# Designing a minibinder against an HTH asnC-type domain-containing protein

The target is an HTH asnC-type domain-containing protein: MNLDDLDWQLLELLQSDGRLTYSELGRRVSLSAPAVTERVRRLEEKGIITGYSASVDLTKLGLPIEAMVRARVRSLDTARFRETILALPQVLDADHVTGDECWFVRVACRNTAELEELVEQMQRYGETTTSLVFSSPVRGRAVGRESC

The starting binder: GLARRLAEQLRAVREEDPNVSALALVRLWALYLNLRAAMSGRPARVEVPDSSDPRDYTPDERRGIRRIADVARADGALERIIRVLREAQ

All structures and binding outcomes here are computed predictions, not experimental measurements.

## Binder helix 2 and its neighbours

Trial 1 changes binder Leu33 to Pro and Arg67 to Val, and is predicted to impair binding severely. At the start, Leu33 in helix 2 rests against target Glu116, while Arg67 in helix 3 hydrogen bonds to the target backbone at Pro64, Val133 and Phe134. The variant cannot be placed reliably on the target. Proline may disrupt the helix and valine cannot supply those bonds, so either could be responsible.

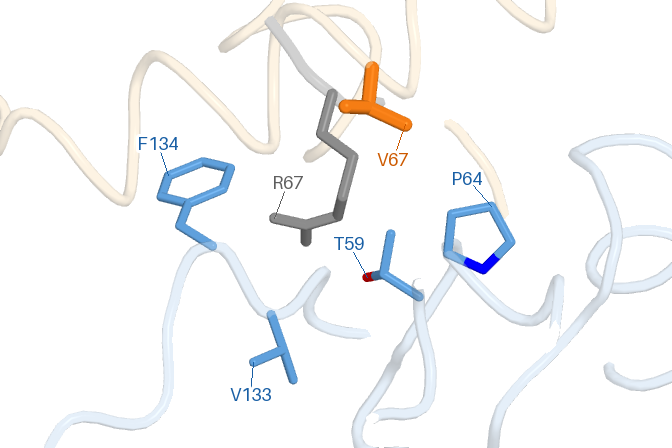
Arg67 to Val, overlaid on the earlier pose, with the old side chain gray, the new one orange, and target Thr59, Pro64, Val133 and Phe134 blue. In every panel, a dashed line is a polar contact in that particular model; the text goes by what most predictions agree on, which may be fewer bonds.

Trial 2, Leu28 to Ala, outperforms the start in silico and becomes the best design so far. Neither side chain at this helix 2 position holds a contact with the target. Elsewhere, binder Tyr32 gains packing and a hydrogen bond with target Glu116, and binder Arg80 meets target Ala113, although binder Arg36 loses its salt bridge to target Glu120. The smaller residue may let the helix settle differently.

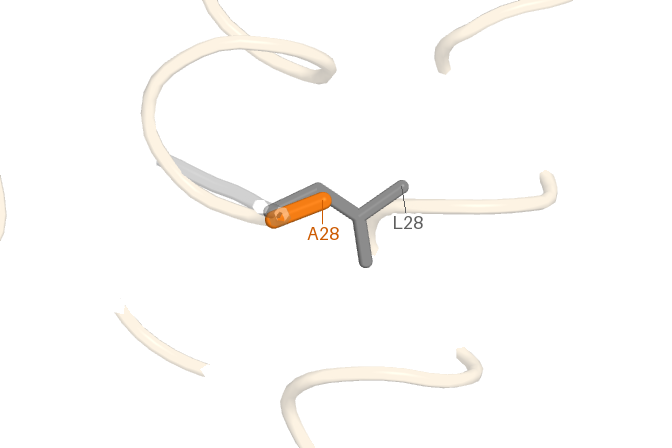
Leu28 to Ala, with no target residue close enough to draw.

Trial 3 combines Asn19 to Asp with Trp29 to Tyr, both in helix 2, and leaves predicted binding about the same, so neither is kept. Position 19 lies off the interface. Trp29 packs against target Thr112, Leu115, Glu116 and Leu132 and hydrogen bonds to Glu116. Tyrosine gives up the leucines but keeps the rest and adds a bond to the Thr112 backbone, suggesting that another aromatic hydrogen bond donor can serve here.

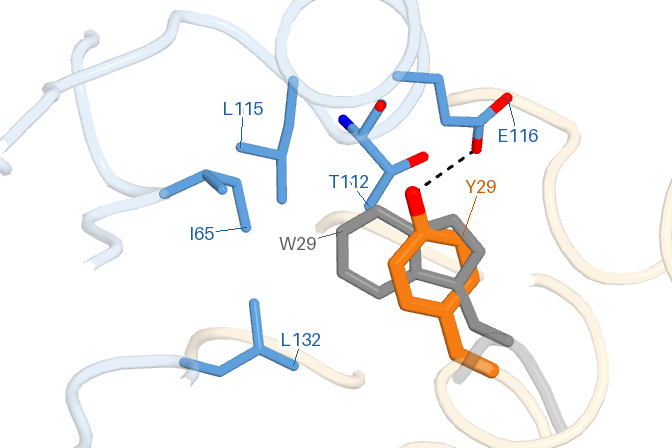
Trp29 to Tyr beside target Ile65, Thr112, Leu115, Glu116 and Leu132.

With Tyr32 to Asn and Ala77 to Phe, trial 4 underperforms in silico and is dropped. The shorter asparagine loses both the packing and the hydrogen bond with target Glu116. In helix 4, Ala77 only grazes target Thr112, and phenylalanine finds no lasting contact. Losing the tyrosine is a plausible cause, but the added bulk at position 77 could also matter.

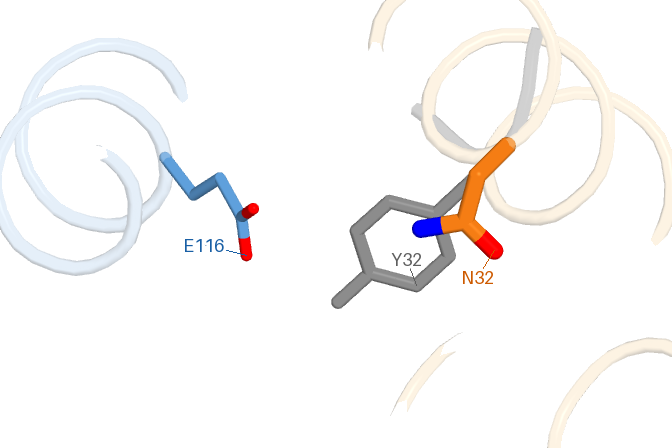
Tyr32 to Asn, shown with target Glu116.

## The binder's loops and helix 3

In trial 5, Glu15 to Ala makes no appreciable difference to predicted binding and is not retained. This loop position has no steady partner on the target with either side chain, so removing its charge costs no direct interaction.

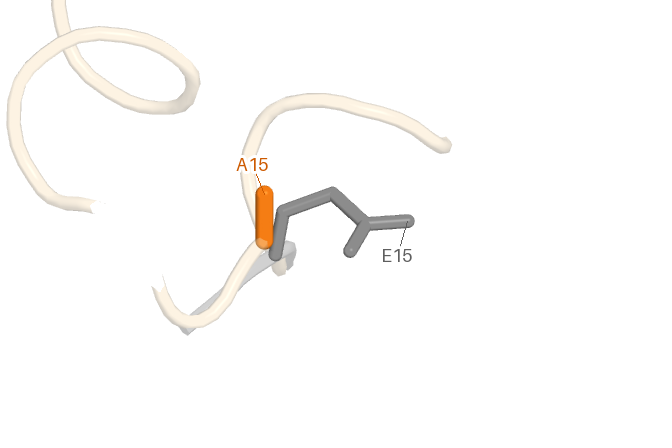
Glu15 to Ala, with no target residue in drawing range.

Trial 6 changes Val71 to Ala and comes out level in silico. From helix 3, valine touches target Pro64, Ile65 and Asn111, and alanine still reaches the proline and isoleucine. The contact with Asn111 therefore looks dispensable from this position, though valine stays in the design.

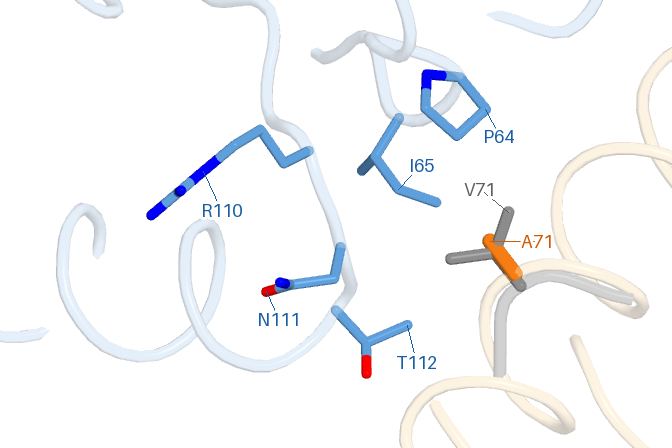
Val71 to Ala among target Pro64, Ile65, Arg110, Asn111 and Thr112.

Asp50 to Ser, in trial 7, is predicted to leave binding essentially unchanged and is set aside. Neither residue in this loop engages the target. The salt bridge from binder Arg36 to target Glu120 returns, without evident benefit.

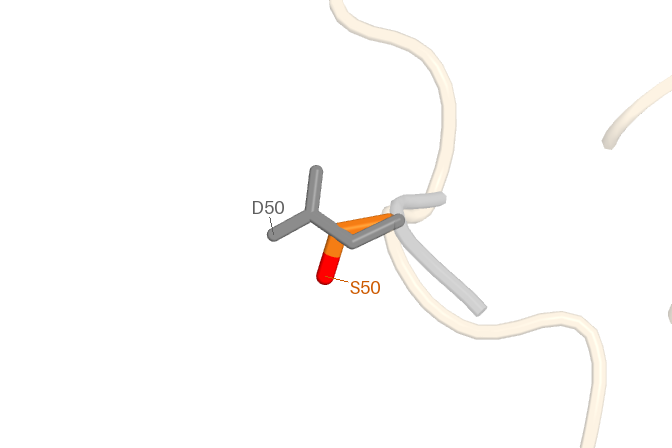
Asp50 to Ser, with no target residue near enough to show.

Trial 8 pairs Glu15 to Ser with Asp50 to Ser and is predicted to improve binding, so both are carried forward. Neither serine holds a contact with the target, and the contacts do not explain the gain. Shedding two negative charges might suit a site bearing target Glu116 and Glu120. Ser50 alone makes little difference and Ser15 is untested alone, so the result belongs to the pair.

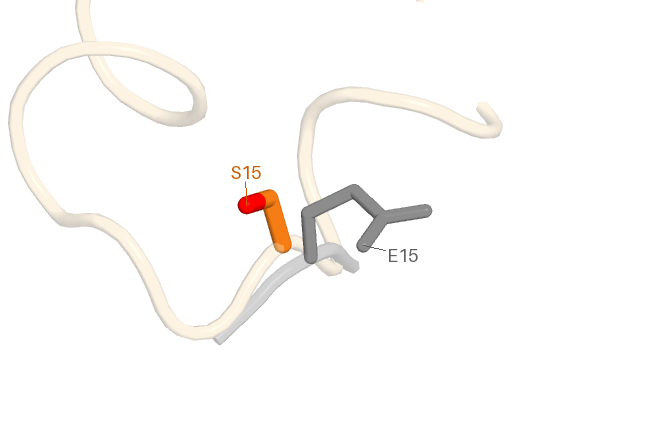
Glu15 to Ser, with no target residue close enough to appear.

## Around target Thr112

Trial 9, Arg80 to Met, underperforms the best design so far by a wide margin in silico. From helix 4, the arginine hydrogen bonds to target Thr112, leans on Ala113 and forms a salt bridge with Glu116. Methionine keeps none of this, and binder Trp29 also loses hold of target Leu115 and Glu116. The charged tip probably helps seat the whole patch, and Arg80 stays.

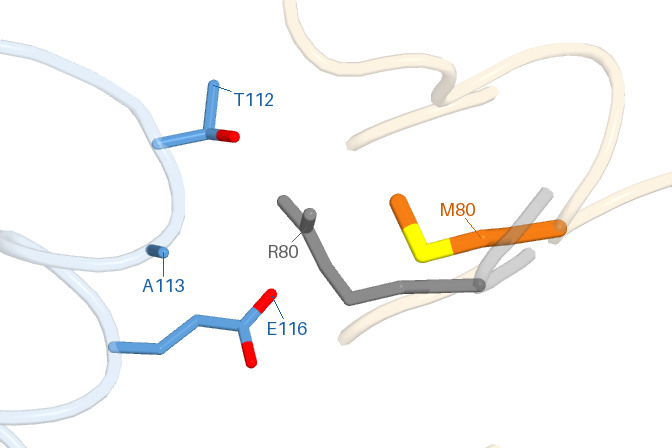
Arg80 to Met opposite target Thr112, Ala113 and Glu116.

Trial 10 brings Trp29 to Ser together with Ala72 to Asn, and the pair is predicted to impair binding greatly. Serine keeps none of the tryptophan's contacts. In helix 3, Asn72 turns a glancing touch on target Thr112 into a hydrogen bond, but binder Asp75 and Arg80 lose their own bonds to that threonine. The missing ring, competition from the asparagine, or both could be at work, and neither change is kept.

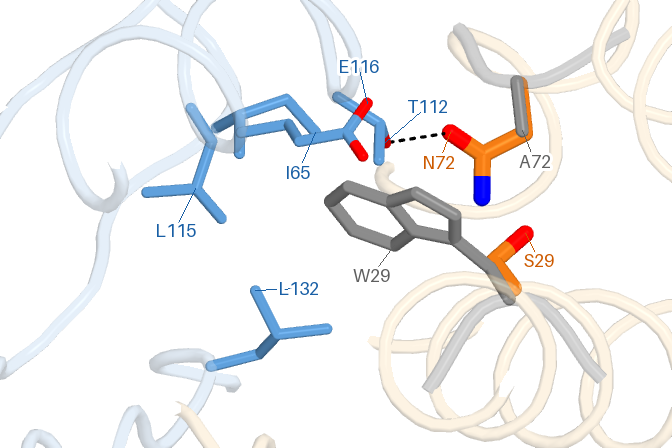
Trp29 to Ser and Ala72 to Asn, with target Ile65, Thr112, Leu115, Glu116 and Leu132.

Changing Asp75 to Met in trial 11 gives a variant that badly underperforms in silico and is discarded. The aspartate, in helix 3, hydrogen bonds to both the backbone and the side chain of target Thr112. That residue begins a helix, where exposed backbone amides generally welcome a carboxylate. Methionine still lies against target Asn111 but loses these bonds, and binder Trp29 and Arg80 shed contacts too.

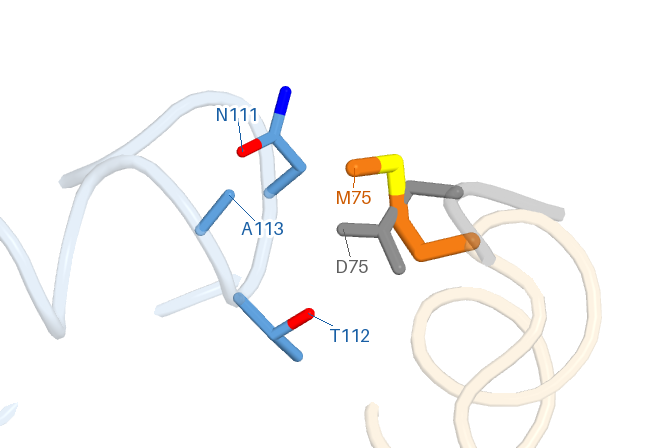
Asp75 to Met facing target Asn111, Thr112 and Ala113.

## Target Phe134, the glutamates and the strand

Trial 12 changes binder Ile65 to Met, with little effect on predicted binding. Both side chains pack from helix 3 against target Phe134, although binder Pro49 loses its contact with that ring in the variant. Either hydrophobic residue seems adequate, and isoleucine remains.

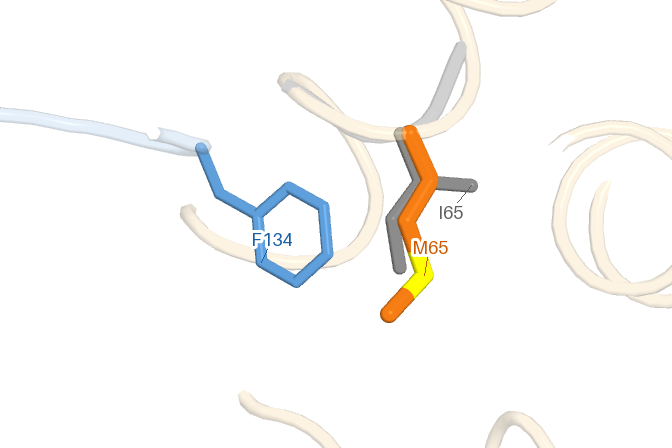
Binder Ile65 to Met next to target Phe134.

In trial 13, Leu33 to Arg outperforms the best design so far in silico and is carried forward. Leucine merely rests against target Glu116, whereas arginine keeps that packing and adds salt bridges to Glu116 and Glu120. Binder Arg36 switches from the first glutamate to the second. A better charge match with this acidic helix face probably outweighs the packing lost at target Gln123 and Ser131.

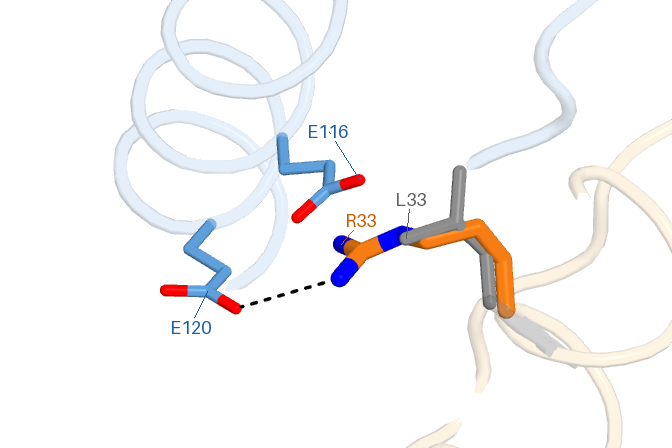
Leu33 to Arg alongside target Glu116 and Glu120.

Trial 14, Arg36 to Phe with Arg45 to Lys, performs about as well in silico and is not adopted. Phe36 only brushes target Glu120, but binder Arg42 picks up a salt bridge there, which may compensate. Position 45, in the binder's strand, pairs with target Thr128 and Thr130 through main-chain hydrogen bonds, and lysine preserves them.

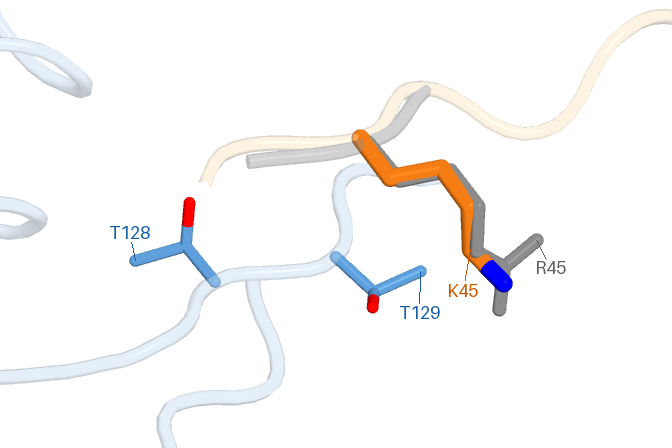
Arg45 to Lys beside target Thr128 and Thr129.

## The Thr112 patch and the binder's other surfaces

Asp75 to Ile, in trial 15, is predicted to impair binding sharply and is dropped. Isoleucine touches target Asn111, Thr112 and Ala113, but cannot make the aspartate's hydrogen bonds. Binder Tyr32 also parts from target Glu116, and binder Arg33 from target Glu120. As with methionine, nonpolar packing seems a poor substitute for a hydrogen bond acceptor.

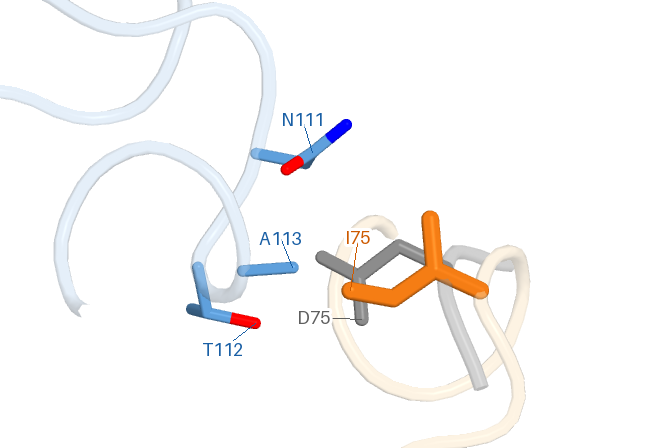
Asp75 to Ile, with target Asn111, Thr112 and Ala113.

Trial 16 combines binder Ile65 to His with Asp75 to Ala and heavily underperforms in silico, so neither is kept. The original residues supply packing against target Phe134 and hydrogen bonds to target Thr112, but the variant yields no trustworthy pose for comparison. The other changes at position 75 make the lost aspartate a likely cause, though the more polar histidine may contribute.

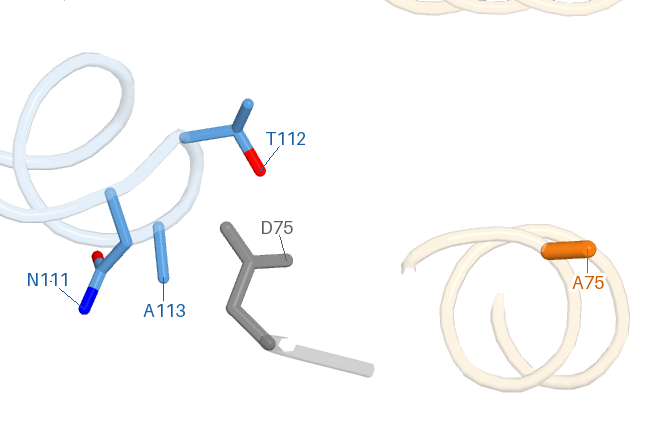
Asp75 to Ala, overlaid on the earlier pose, with target Asn111, Thr112 and Ala113.

Trial 17 changes Trp29 to Arg, which is predicted to impair binding severely and is rejected. Arginine touches target Thr112 and forms a salt bridge with Glu116, but leaves Leu115 and Leu132. Binder Tyr32 loses target Glu116, and binder Arg33 loses target Glu120. Since tyrosine also leaves the leucines and is tolerated, the likelier problem is the missing aromatic ring, perhaps compounded by crowded positive charges.

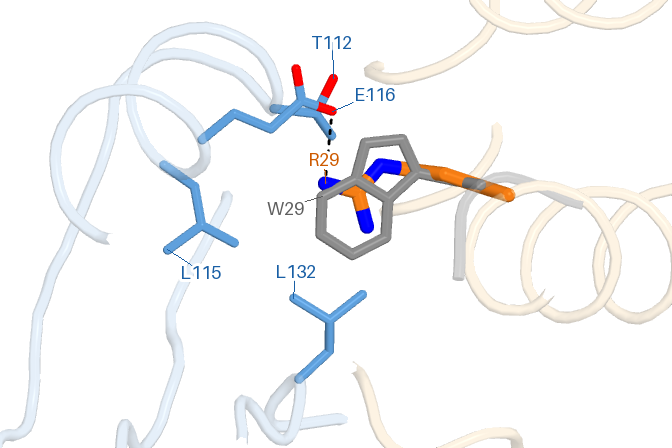
Trp29 to Arg among target Thr112, Leu115, Glu116 and Leu132.

In trial 18, Arg14 to Glu roughly matches the best design so far in silico and is not kept. This helix 1 position makes no stable target contact with either charge. Its indifference to charge reversal cautions against explaining trial 8 by net charge alone.

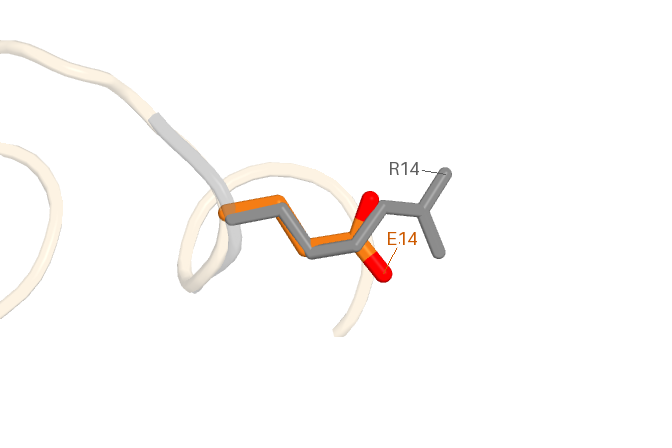
Arg14 to Glu, with no target residue near enough to draw.

## The interface as a whole

The best design overall comes from trial 13. It carries Leu28 to Ala, Glu15 to Ser, Asp50 to Ser and Leu33 to Arg, has a confidently modelled interface, and far outperforms the start in silico.

Its sequence: GLARRLAEQLRAVRSEDPNVSALALVRAWALYRNLRAAMSGRPARVEVPSSSDPRDYTPDERRGIRRIADVARADGALERIIRVLREAQ

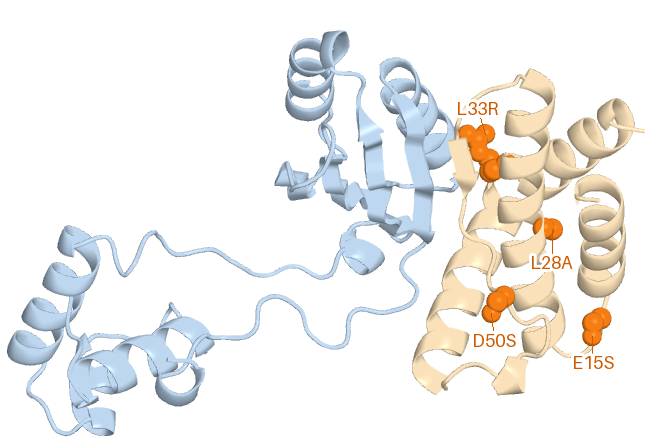
The final complex, with the target pale blue, the binder pale orange and the side chains that differ from the start as orange spheres.

The predictions favor a binder that grips the target helix running from Thr112 past Glu120. Binder position 75 wants a hydrogen bond acceptor, here aspartate, for target Thr112, and position 80 an arginine spanning target Thr112 and Glu116. Position 29 wants an aromatic hydrogen bond donor, tryptophan or apparently tyrosine. Arginine at 33 suits the target's paired glutamates, and tyrosine at 32 probably helps.

Around this patch, the favored design pairs the backbone of binder residues 43, 45 and 47 with the target strand, sets hydrophobic residues at binder positions 65 and 68 against target Phe134, and bonds binder Arg67 to the target backbone. Binder positions 36, 45, 65 and 71 show some latitude, while alanine at 28 and the serines at 15 and 50 together seem to help indirectly. The predictions argue against nonpolar residues at 75, methionine at 80 and loss of the aromatic ring at 29. Proline at 33 and valine at 67, tested only together, are also best avoided.